Interviewer: What is the target?

Designer: An XRE family transcriptional regulator from Clostridia, or possibly one domain of it. The site combines helical stretches with neighboring loops.

Interviewer: The target's sequence is: MTIATIKLNLKAFQNLTNGLKDSDIAKRMGISTVQLWRVRLPDNDPRHNDPGVDFVAGLLAAFPGVKFEDVFFLDGPLRQRKRDSSGTEVSQVAEA

The starting design, a 94-residue minibinder, is: SLSSFFLNEDDLSIIKKEVTKEFIELVEIFKDMDFNEKDMKDLADLMYEIVARKVKKKKKAKGYDGDDDDEAAFELTKKITKKYVRILRIIFSQ

A model of the two together, with the target as the first chain:
């Protein structure tokens, strides 16, 4: 069973962080600059990482007033439906 | 030795060339950053993933599959990665 994955809205993130250096963004978020770099790579780059819990929590803490939906979206598995680990099938429509 | 029963010296040479190319790219990307231990750990983990992908690709191309093959690939990946991580720590030490 596959659930939706969290994706970063790159344009929203660029607007949010405009004028800040990558090292300053990573420091503010409490993540490594390497992790920040990997999340911003194209999805088809084998070095890419989806945003993890630390990335999501770090962004929302570093930029008070930003909501999850402002900079993240849920991307459903294009190859299969979102998995239900509790026995209930869930369909999600992500907002960027 | 870095040799393994499923890879000959030519296979290892190809893996090392490809890994070195990606290694140089990563060094260029991060060379001017103020690295802390978390950055170094995450870069080392990325380096491991790169090596693992190359070893696994070559292992599959040679037709090897099985538990012993997976363990040998894991150990080879670790040995190769350690060499590059040692160099990374030298390059990015303060």
């Amino acid at each position: 069973m596959t659930i939706a994955t969290i994706k970063l809205n790159l344009k929203a993130f660029q607007n949010l962080t405009n004028g800040l250096k990558d090292s300053d963004i990573a420091k503010r978020m409490g993540i490594s600059t390497v992790q920040l770099w990997r999340v911003r790579l194209p999805d088809n780059d084998p070095r890419h990482n989806d945003p993890g819990v630390d990335f999501v929590a770090g962004l929302l803490a570093a930029f008070p007033g930003v909501k999850f939906e402002d900079v993240f979206f849920l991307d459903g598995p294009l190859r299969q439906r979102k998995r239900d680990s509790s026995g209930t099938e869930v369909s999600q429509v992500a907002e960027a | 030795s870095l040799s393994s029963f499923f890879l000959n010296e030519d296979d290892l040479s190809i893996i090392k060339k490809e890994v070195t190319k990606e290694f140089i790219e990563l060094v260029e990307i991060f060379k001017d950053m103020d690295f802390n231990e978390k950055d170094m750990k995450d870069l080392a983990d990325l380096m491991y993933e790169i090596v693992a992908r190359k070893v696994k690709k070559k292992k599959k191309a040679k037709g090897y599959d099985g538990d012993d093959d997976d363990e040998a690939a894991f150990e080879l990946t670790k040995k190769i990665t350690k060499k590059y991580v040692r160099i990374l720590r030298i390059i990015f030490s303060q």

How do they meet?

Designer: The binder's first two helices and connecting loop cover the target's Thr33, Val34 and Trp37, while binder glutamates pair with the target's Arg38 and Arg47. All structures and outcomes here are computed, not measured.

Interviewer: Each variant is compared with the best design so far, the template. What does the swap M33E do?

Designer: It is predicted to strengthen binding, and becomes the template. In the binder's loop, glutamate rests against the target's Thr33 just as methionine does, so the contacts don't explain the gain.

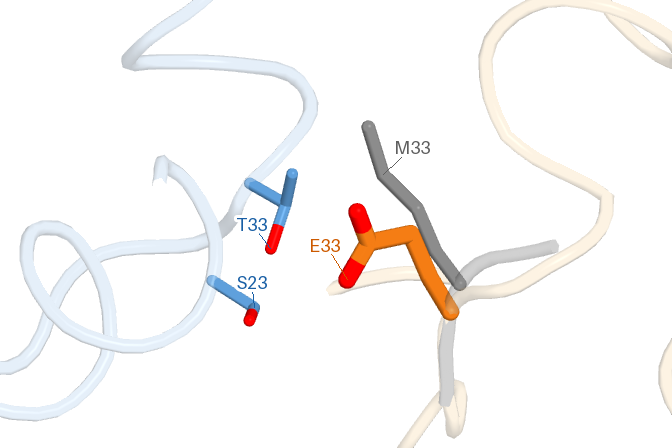
M33E beside the target's Ser23 and Thr33, with the old side chain gray, the new one orange and target residues blue. Each close-up shows one of several predicted models, with close polar atoms joined by dashes; a bond that most other predictions lack is treated as absent in the text.

Interviewer: And F30S, in the first helix?

Designer: It ranks far worse. The binder's Phe30 lies across the target's Thr33, Val34 and Trp37. Small, polar serine probably cannot cover that largely nonpolar patch, and the complex has no reliable predicted arrangement.

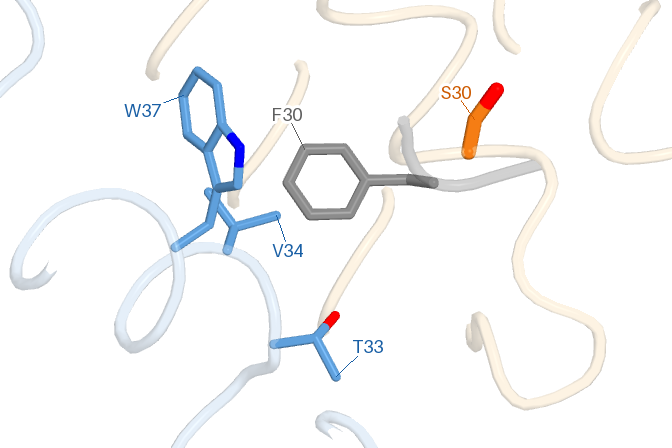
F30S with the target's Thr33, Val34 and Trp37.

Interviewer: What about I50V, in the second helix?

Designer: The ranking is essentially unchanged, so the template stays. Neither side chain consistently touches the target, which may be why losing a methyl group matters little.

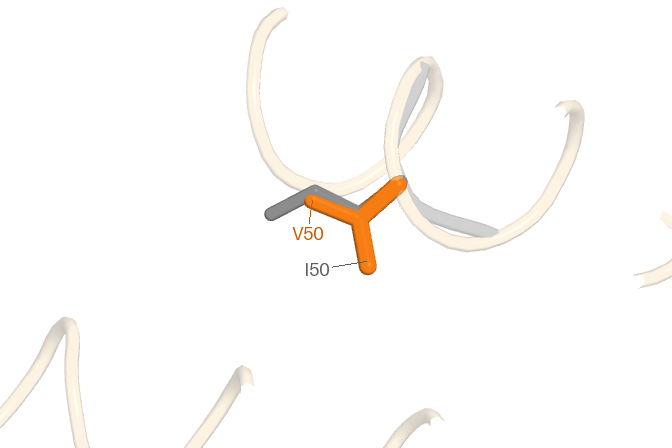
I50V, with no target residue near enough to draw.

Interviewer: How does L43R fare?

Designer: The calculation strongly disfavors it. The binder's Leu43 only grazes the target's Val34, yet with arginine the binder finds no dependable placement. A long, charged side chain may disrupt the nonpolar surroundings or the binder's own fold.

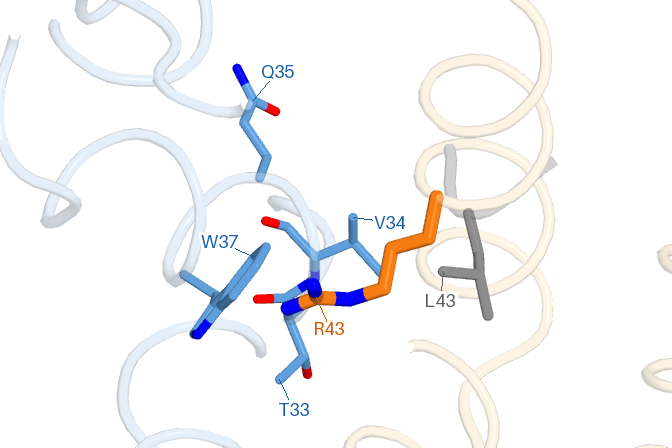
L43R overlaid on the template's pose, with the target's Thr33, Val34, Gln35 and Trp37.

Interviewer: Suppose we combine I29F/E33H/K38H.

Designer: That ranks much worse, despite some added contacts elsewhere. The binder's Phe29 still meets the target's Trp37, and His33 the target's Thr33. But binder His38 keeps only the target's Ser32, losing lysine's contact with Ile31 and hydrogen bond to the Gly30 backbone. Shorter reach may contribute, though no swap is isolated.

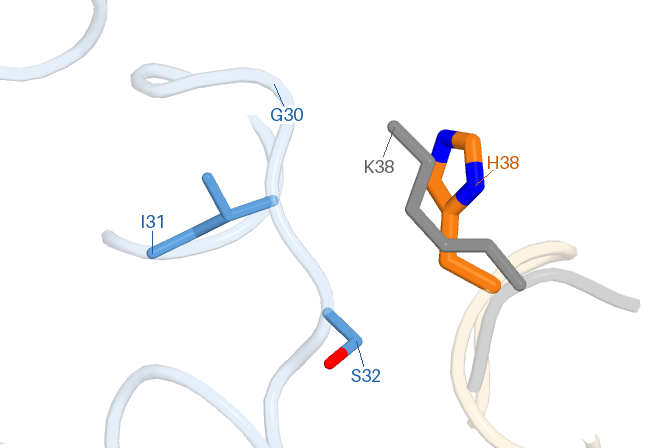
K38H with the target's Gly30, Ile31 and Ser32.

Interviewer: What happens with D39F?

Designer: It is predicted to weaken binding greatly. The binder's Asp39, in the second helix, touches the target's Ser32 and hydrogen-bonds to the Thr33 backbone. Phenylalanine cannot make that bond. It settles on the target's Val34 instead, which binder Phe35 stops touching, suggesting crowding.

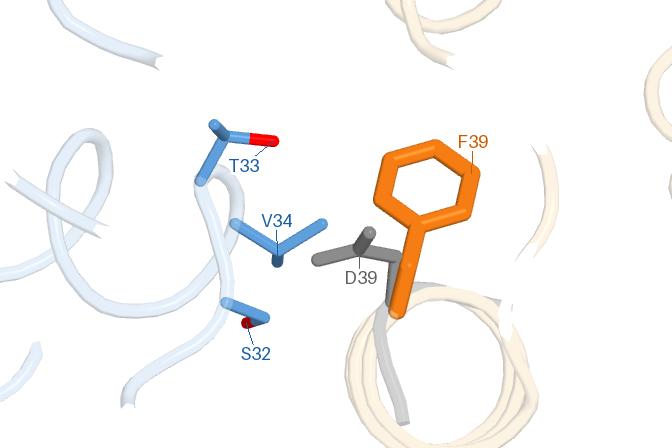
D39F with the target's Ser32, Thr33 and Val34.

Interviewer: And F30Y?

Designer: It is heavily disfavored. Tyrosine keeps the contacts with the target's Thr33, Val34 and Trp37, and polar contacts appear elsewhere, but binder Phe35 loses the target's Val34. Perhaps the hydroxyl is awkward to bury. Together with the serine result, this suggests the pocket prefers a wholly nonpolar ring.

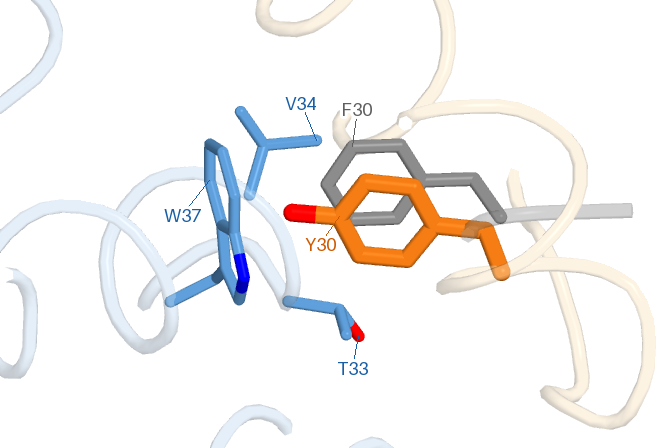
F30Y with the target's Thr33, Val34 and Trp37.

Interviewer: What comes of F30E/K38Y/E49K?

Designer: A far worse ranking, with no trustworthy pose. A charge replaces the binder's Phe30, the lysine that reaches the target's Gly30 is gone, and a positive side chain replaces binder Glu49, the partner of the target's Arg38. Any of these could hurt.

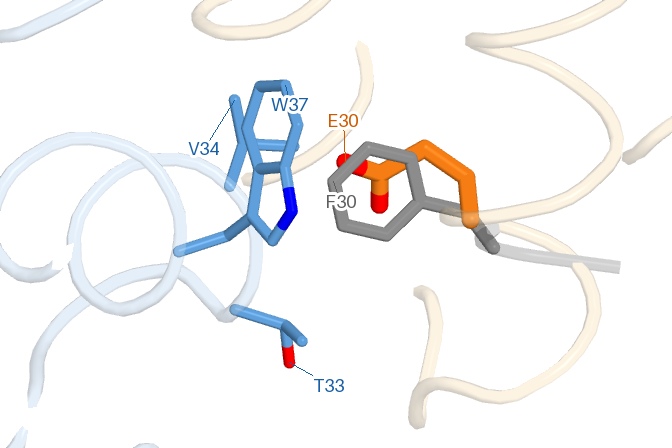
F30E overlaid on the template's pose, with the target's Thr33, Val34 and Trp37.

Interviewer: How about R53H?

Designer: Predicted binding weakens. Histidine, like arginine, leans on the target's Pro46, and binder Leu46 and Ile50 even gain contacts with the target's Trp37 and Arg47, respectively. The contacts offer no clear explanation.

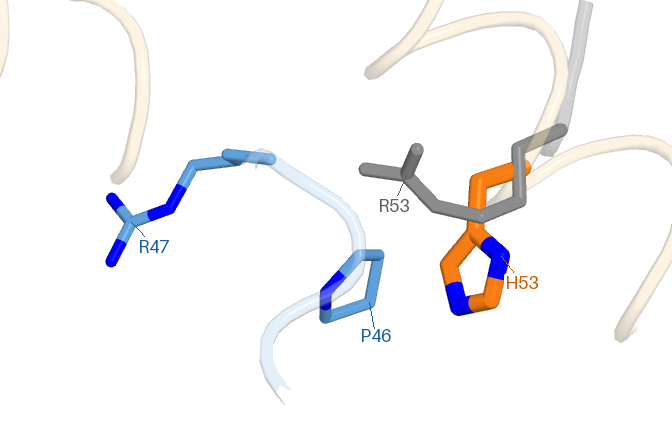
R53H with the target's Pro46 and Arg47.

Interviewer: And E33S/L46F/E49M together?

Designer: They rank far worse, and the binder's position becomes uncertain. Serine replaces the favored loop glutamate, a rigid ring replaces the leucine lying against the target's Arg38 and Arg47, and methionine cannot form a salt bridge to that Arg38. Their effects can't be separated.

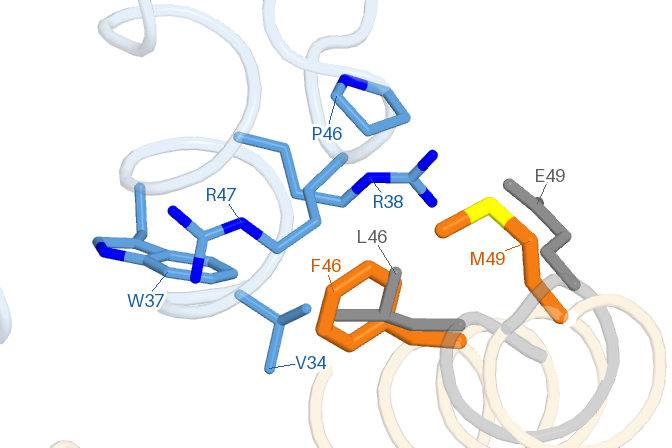
L46F/E49M with the target's Val34, Trp37, Arg38, Pro46 and Arg47.

Interviewer: What does I29V/K38R/K54Y do?

Designer: The calculation favors it, and all three swaps join the template. Binder Val29 still touches the target's Trp37, binder Arg38 keeps lysine's contacts with the target's Gly30, Ile31 and Ser32, and binder position 54 still has no lasting contact. The additions lie elsewhere: binder Glu22 pairs with the target's Arg47, while the binder's Asp32 backbone and Glu33 engage the target's Lys21. The binder may sit better overall, but no single swap can take credit.

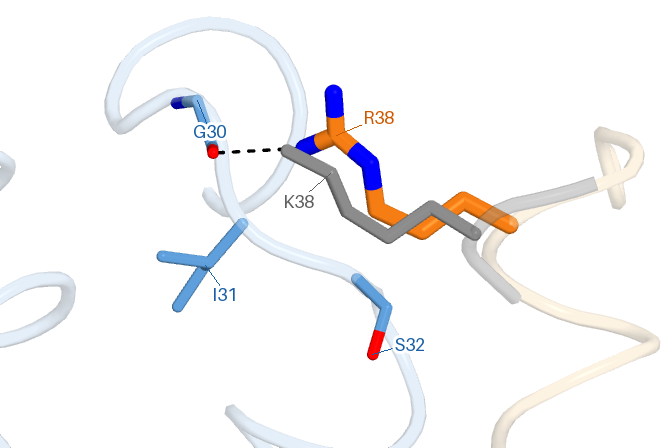
K38R with the target's Gly30, Ile31 and Ser32.

Interviewer: What about E49D?

Designer: It ranks worse. The salt bridge to the target's Arg38 survives, but the binder's Asp32 and Glu33 lose the target's Lys21, and Glu33 also stops resting on the target's Asp22. Reaching the arginine with a shorter acid may shift the binder.

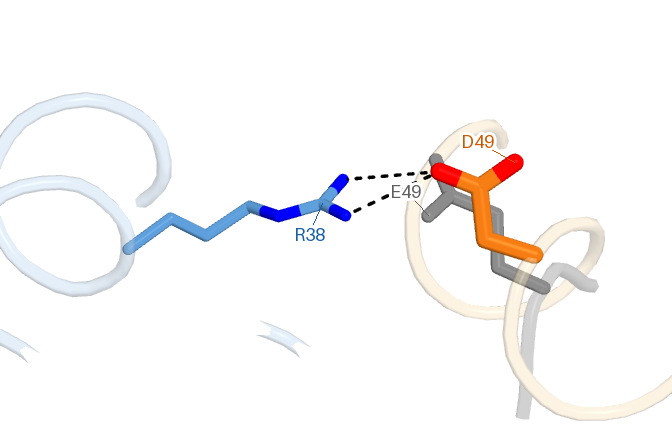
E49D with the target's Arg38.

Interviewer: And L26T, in the first helix?

Designer: That is predicted to weaken binding. Leucine lies against the target's Trp37, while the shorter, more polar threonine fails to hold that contact. Binder Glu22 and Glu25 also lose the target's Arg47, and binder Asp32 its bond to the target's Lys21, so leucine may steady the whole helix.

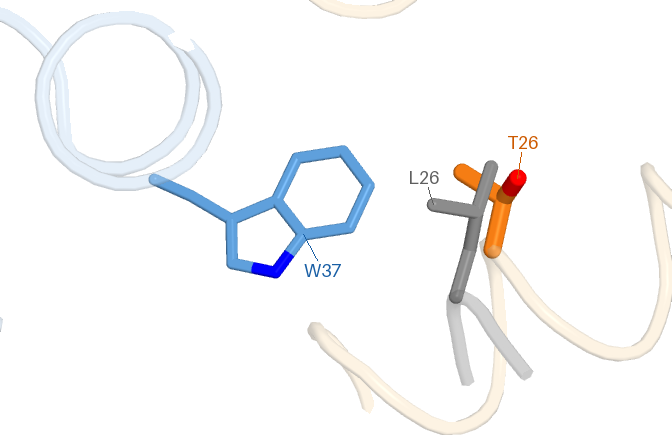
L26T with the target's Trp37.

Interviewer: How does R53H fare on the current template?

Designer: It is disfavored here too. Contact with the target's Pro46 again persists. Arginine's length or charge may matter, but the contacts don't show how.

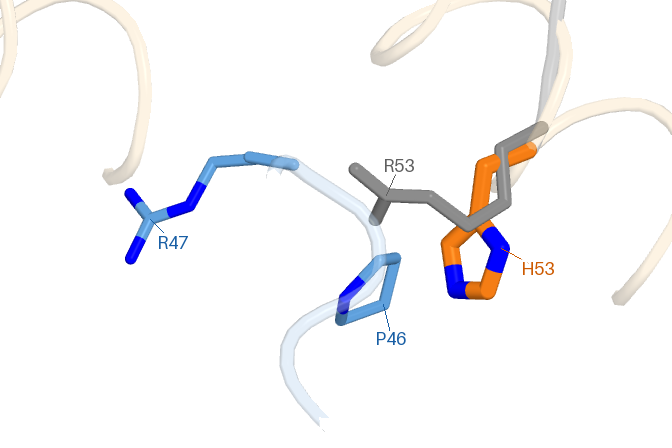
R53H beside the target's Pro46 and Arg47.

Interviewer: And as part of L46M/I50V/R53H?

Designer: Predicted binding weakens sharply. All three positions keep their target partners: Trp37, Arg38 and Arg47 for Met46, Arg47 for Val50, and Pro46 for His53. Binder Arg38 gains a salt bridge to the target's Asp54, but binder Asp32 and Glu33 let go of the target's Lys21. R53H is disfavored alone, and the other swaps may add to the cost.

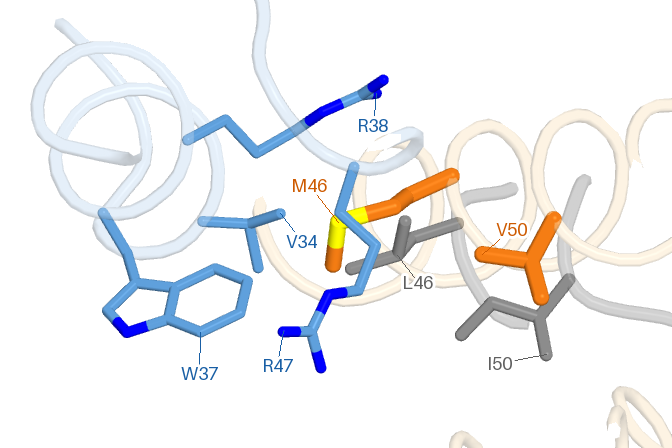
L46M/I50V with the target's Val34, Trp37, Arg38 and Arg47.

Interviewer: What does E22R do?

Designer: It ranks worse. Binder Glu22, in the first helix, forms a salt bridge with the target's Arg47. Arginine makes no stable contact there, as expected when like charges face each other.

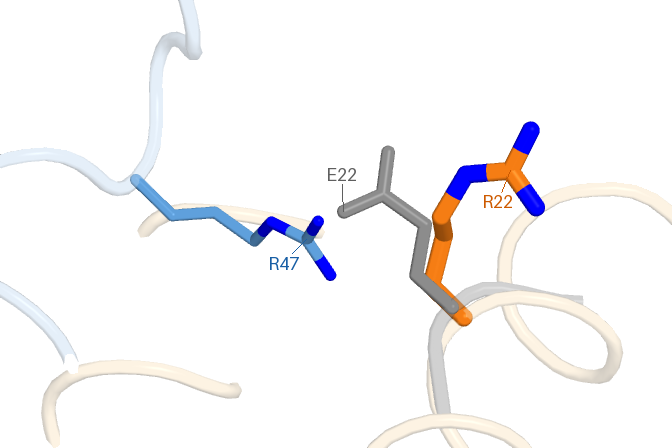
E22R with the target's Arg47.

Interviewer: And E22W/F30V/R53V?

Designer: The calculation strongly disfavors it and settles on no convincing complex. The binder loses an acid facing the target's Arg47, the ring over Val34 and Trp37, and the long side chain at Pro46. Other swaps at each position rank worse alone, so all may contribute.

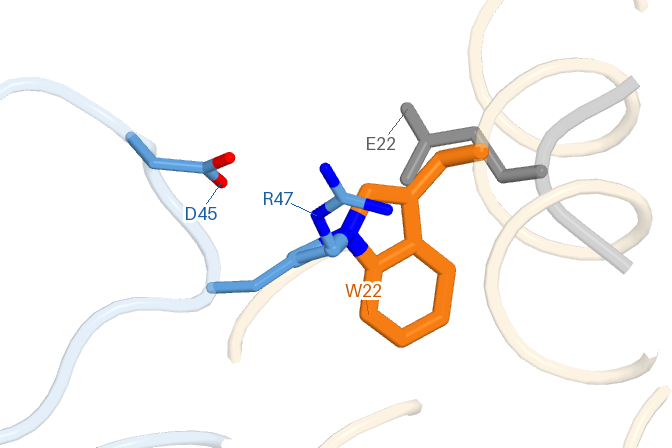
E22W with the target's Asp45 and Arg47.

Interviewer: What about E25D/D34S/E49D?

Designer: It ranks worse. Binder Asp25 and Asp49 keep their salt bridges to the target's Arg47 and Arg38, but Ser34 loses aspartate's bridge to the target's Lys21. Binder Asp32 and Glu33 also leave that lysine, and binder Glu22 loses its bridge. E49D is disfavored alone, so the other swaps' share is unclear.

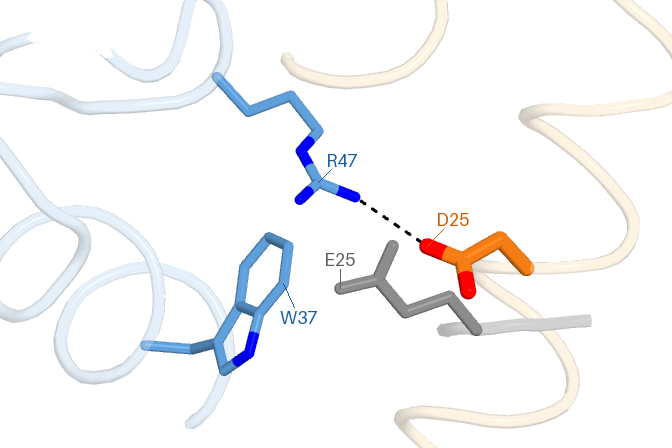
E25D with the target's Trp37 and Arg47.

Interviewer: Which design is best overall?

Designer: The one carrying I29V/M33E/K38R/K54Y. It ranks far better than the start, with a confidently predicted interface. Its Glu33 hydrogen-bonds to the target's Ser23, though it also sits near the like-charged Asp22.

Its sequence is: SLSSFFLNEDDLSIIKKEVTKEFIELVEVFKDEDFNERDMKDLADLMYEIVARYVKKKKKAKGYDGDDDDEAAFELTKKITKKYVRILRIIFSQ

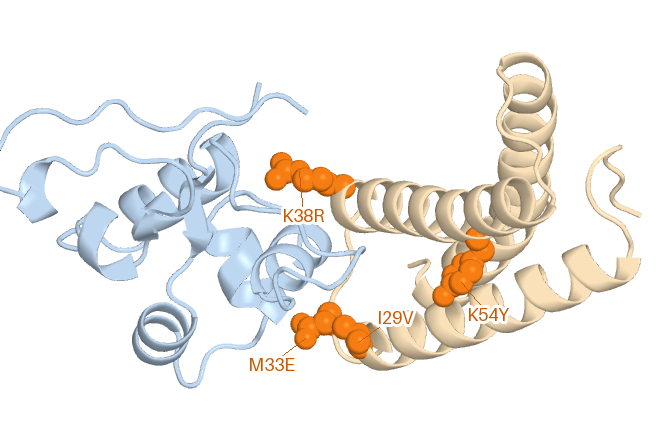
The final complex, target pale blue and binder pale orange, with side chains that differ from the start as orange spheres.

Interviewer: So what does this target want from a binder?

Designer: The predictions favor a nonpolar center over the target's Val34 and Trp37, built from binder Phe30, Leu26 and Leu43, with Val29, Phe35 and Leu46 alongside. Around it they favor acids facing the target's positive residues: Glu22 and Glu25 at Arg47, Glu49 at Arg38, and the acidic loop, including Glu33 and Asp34, at Lys21. Binder Arg38, Asp39 and Asp42 supply hydrogen bonds along the target's Gly30 to Thr33, and arginine is preferred over histidine at binder position 53, beside the target's Pro46.

They argue against polar swaps in the center, even tyrosine for Phe30, and against a bulky ring at binder position 39, a reversed charge at 22 or a shorter acid at 49.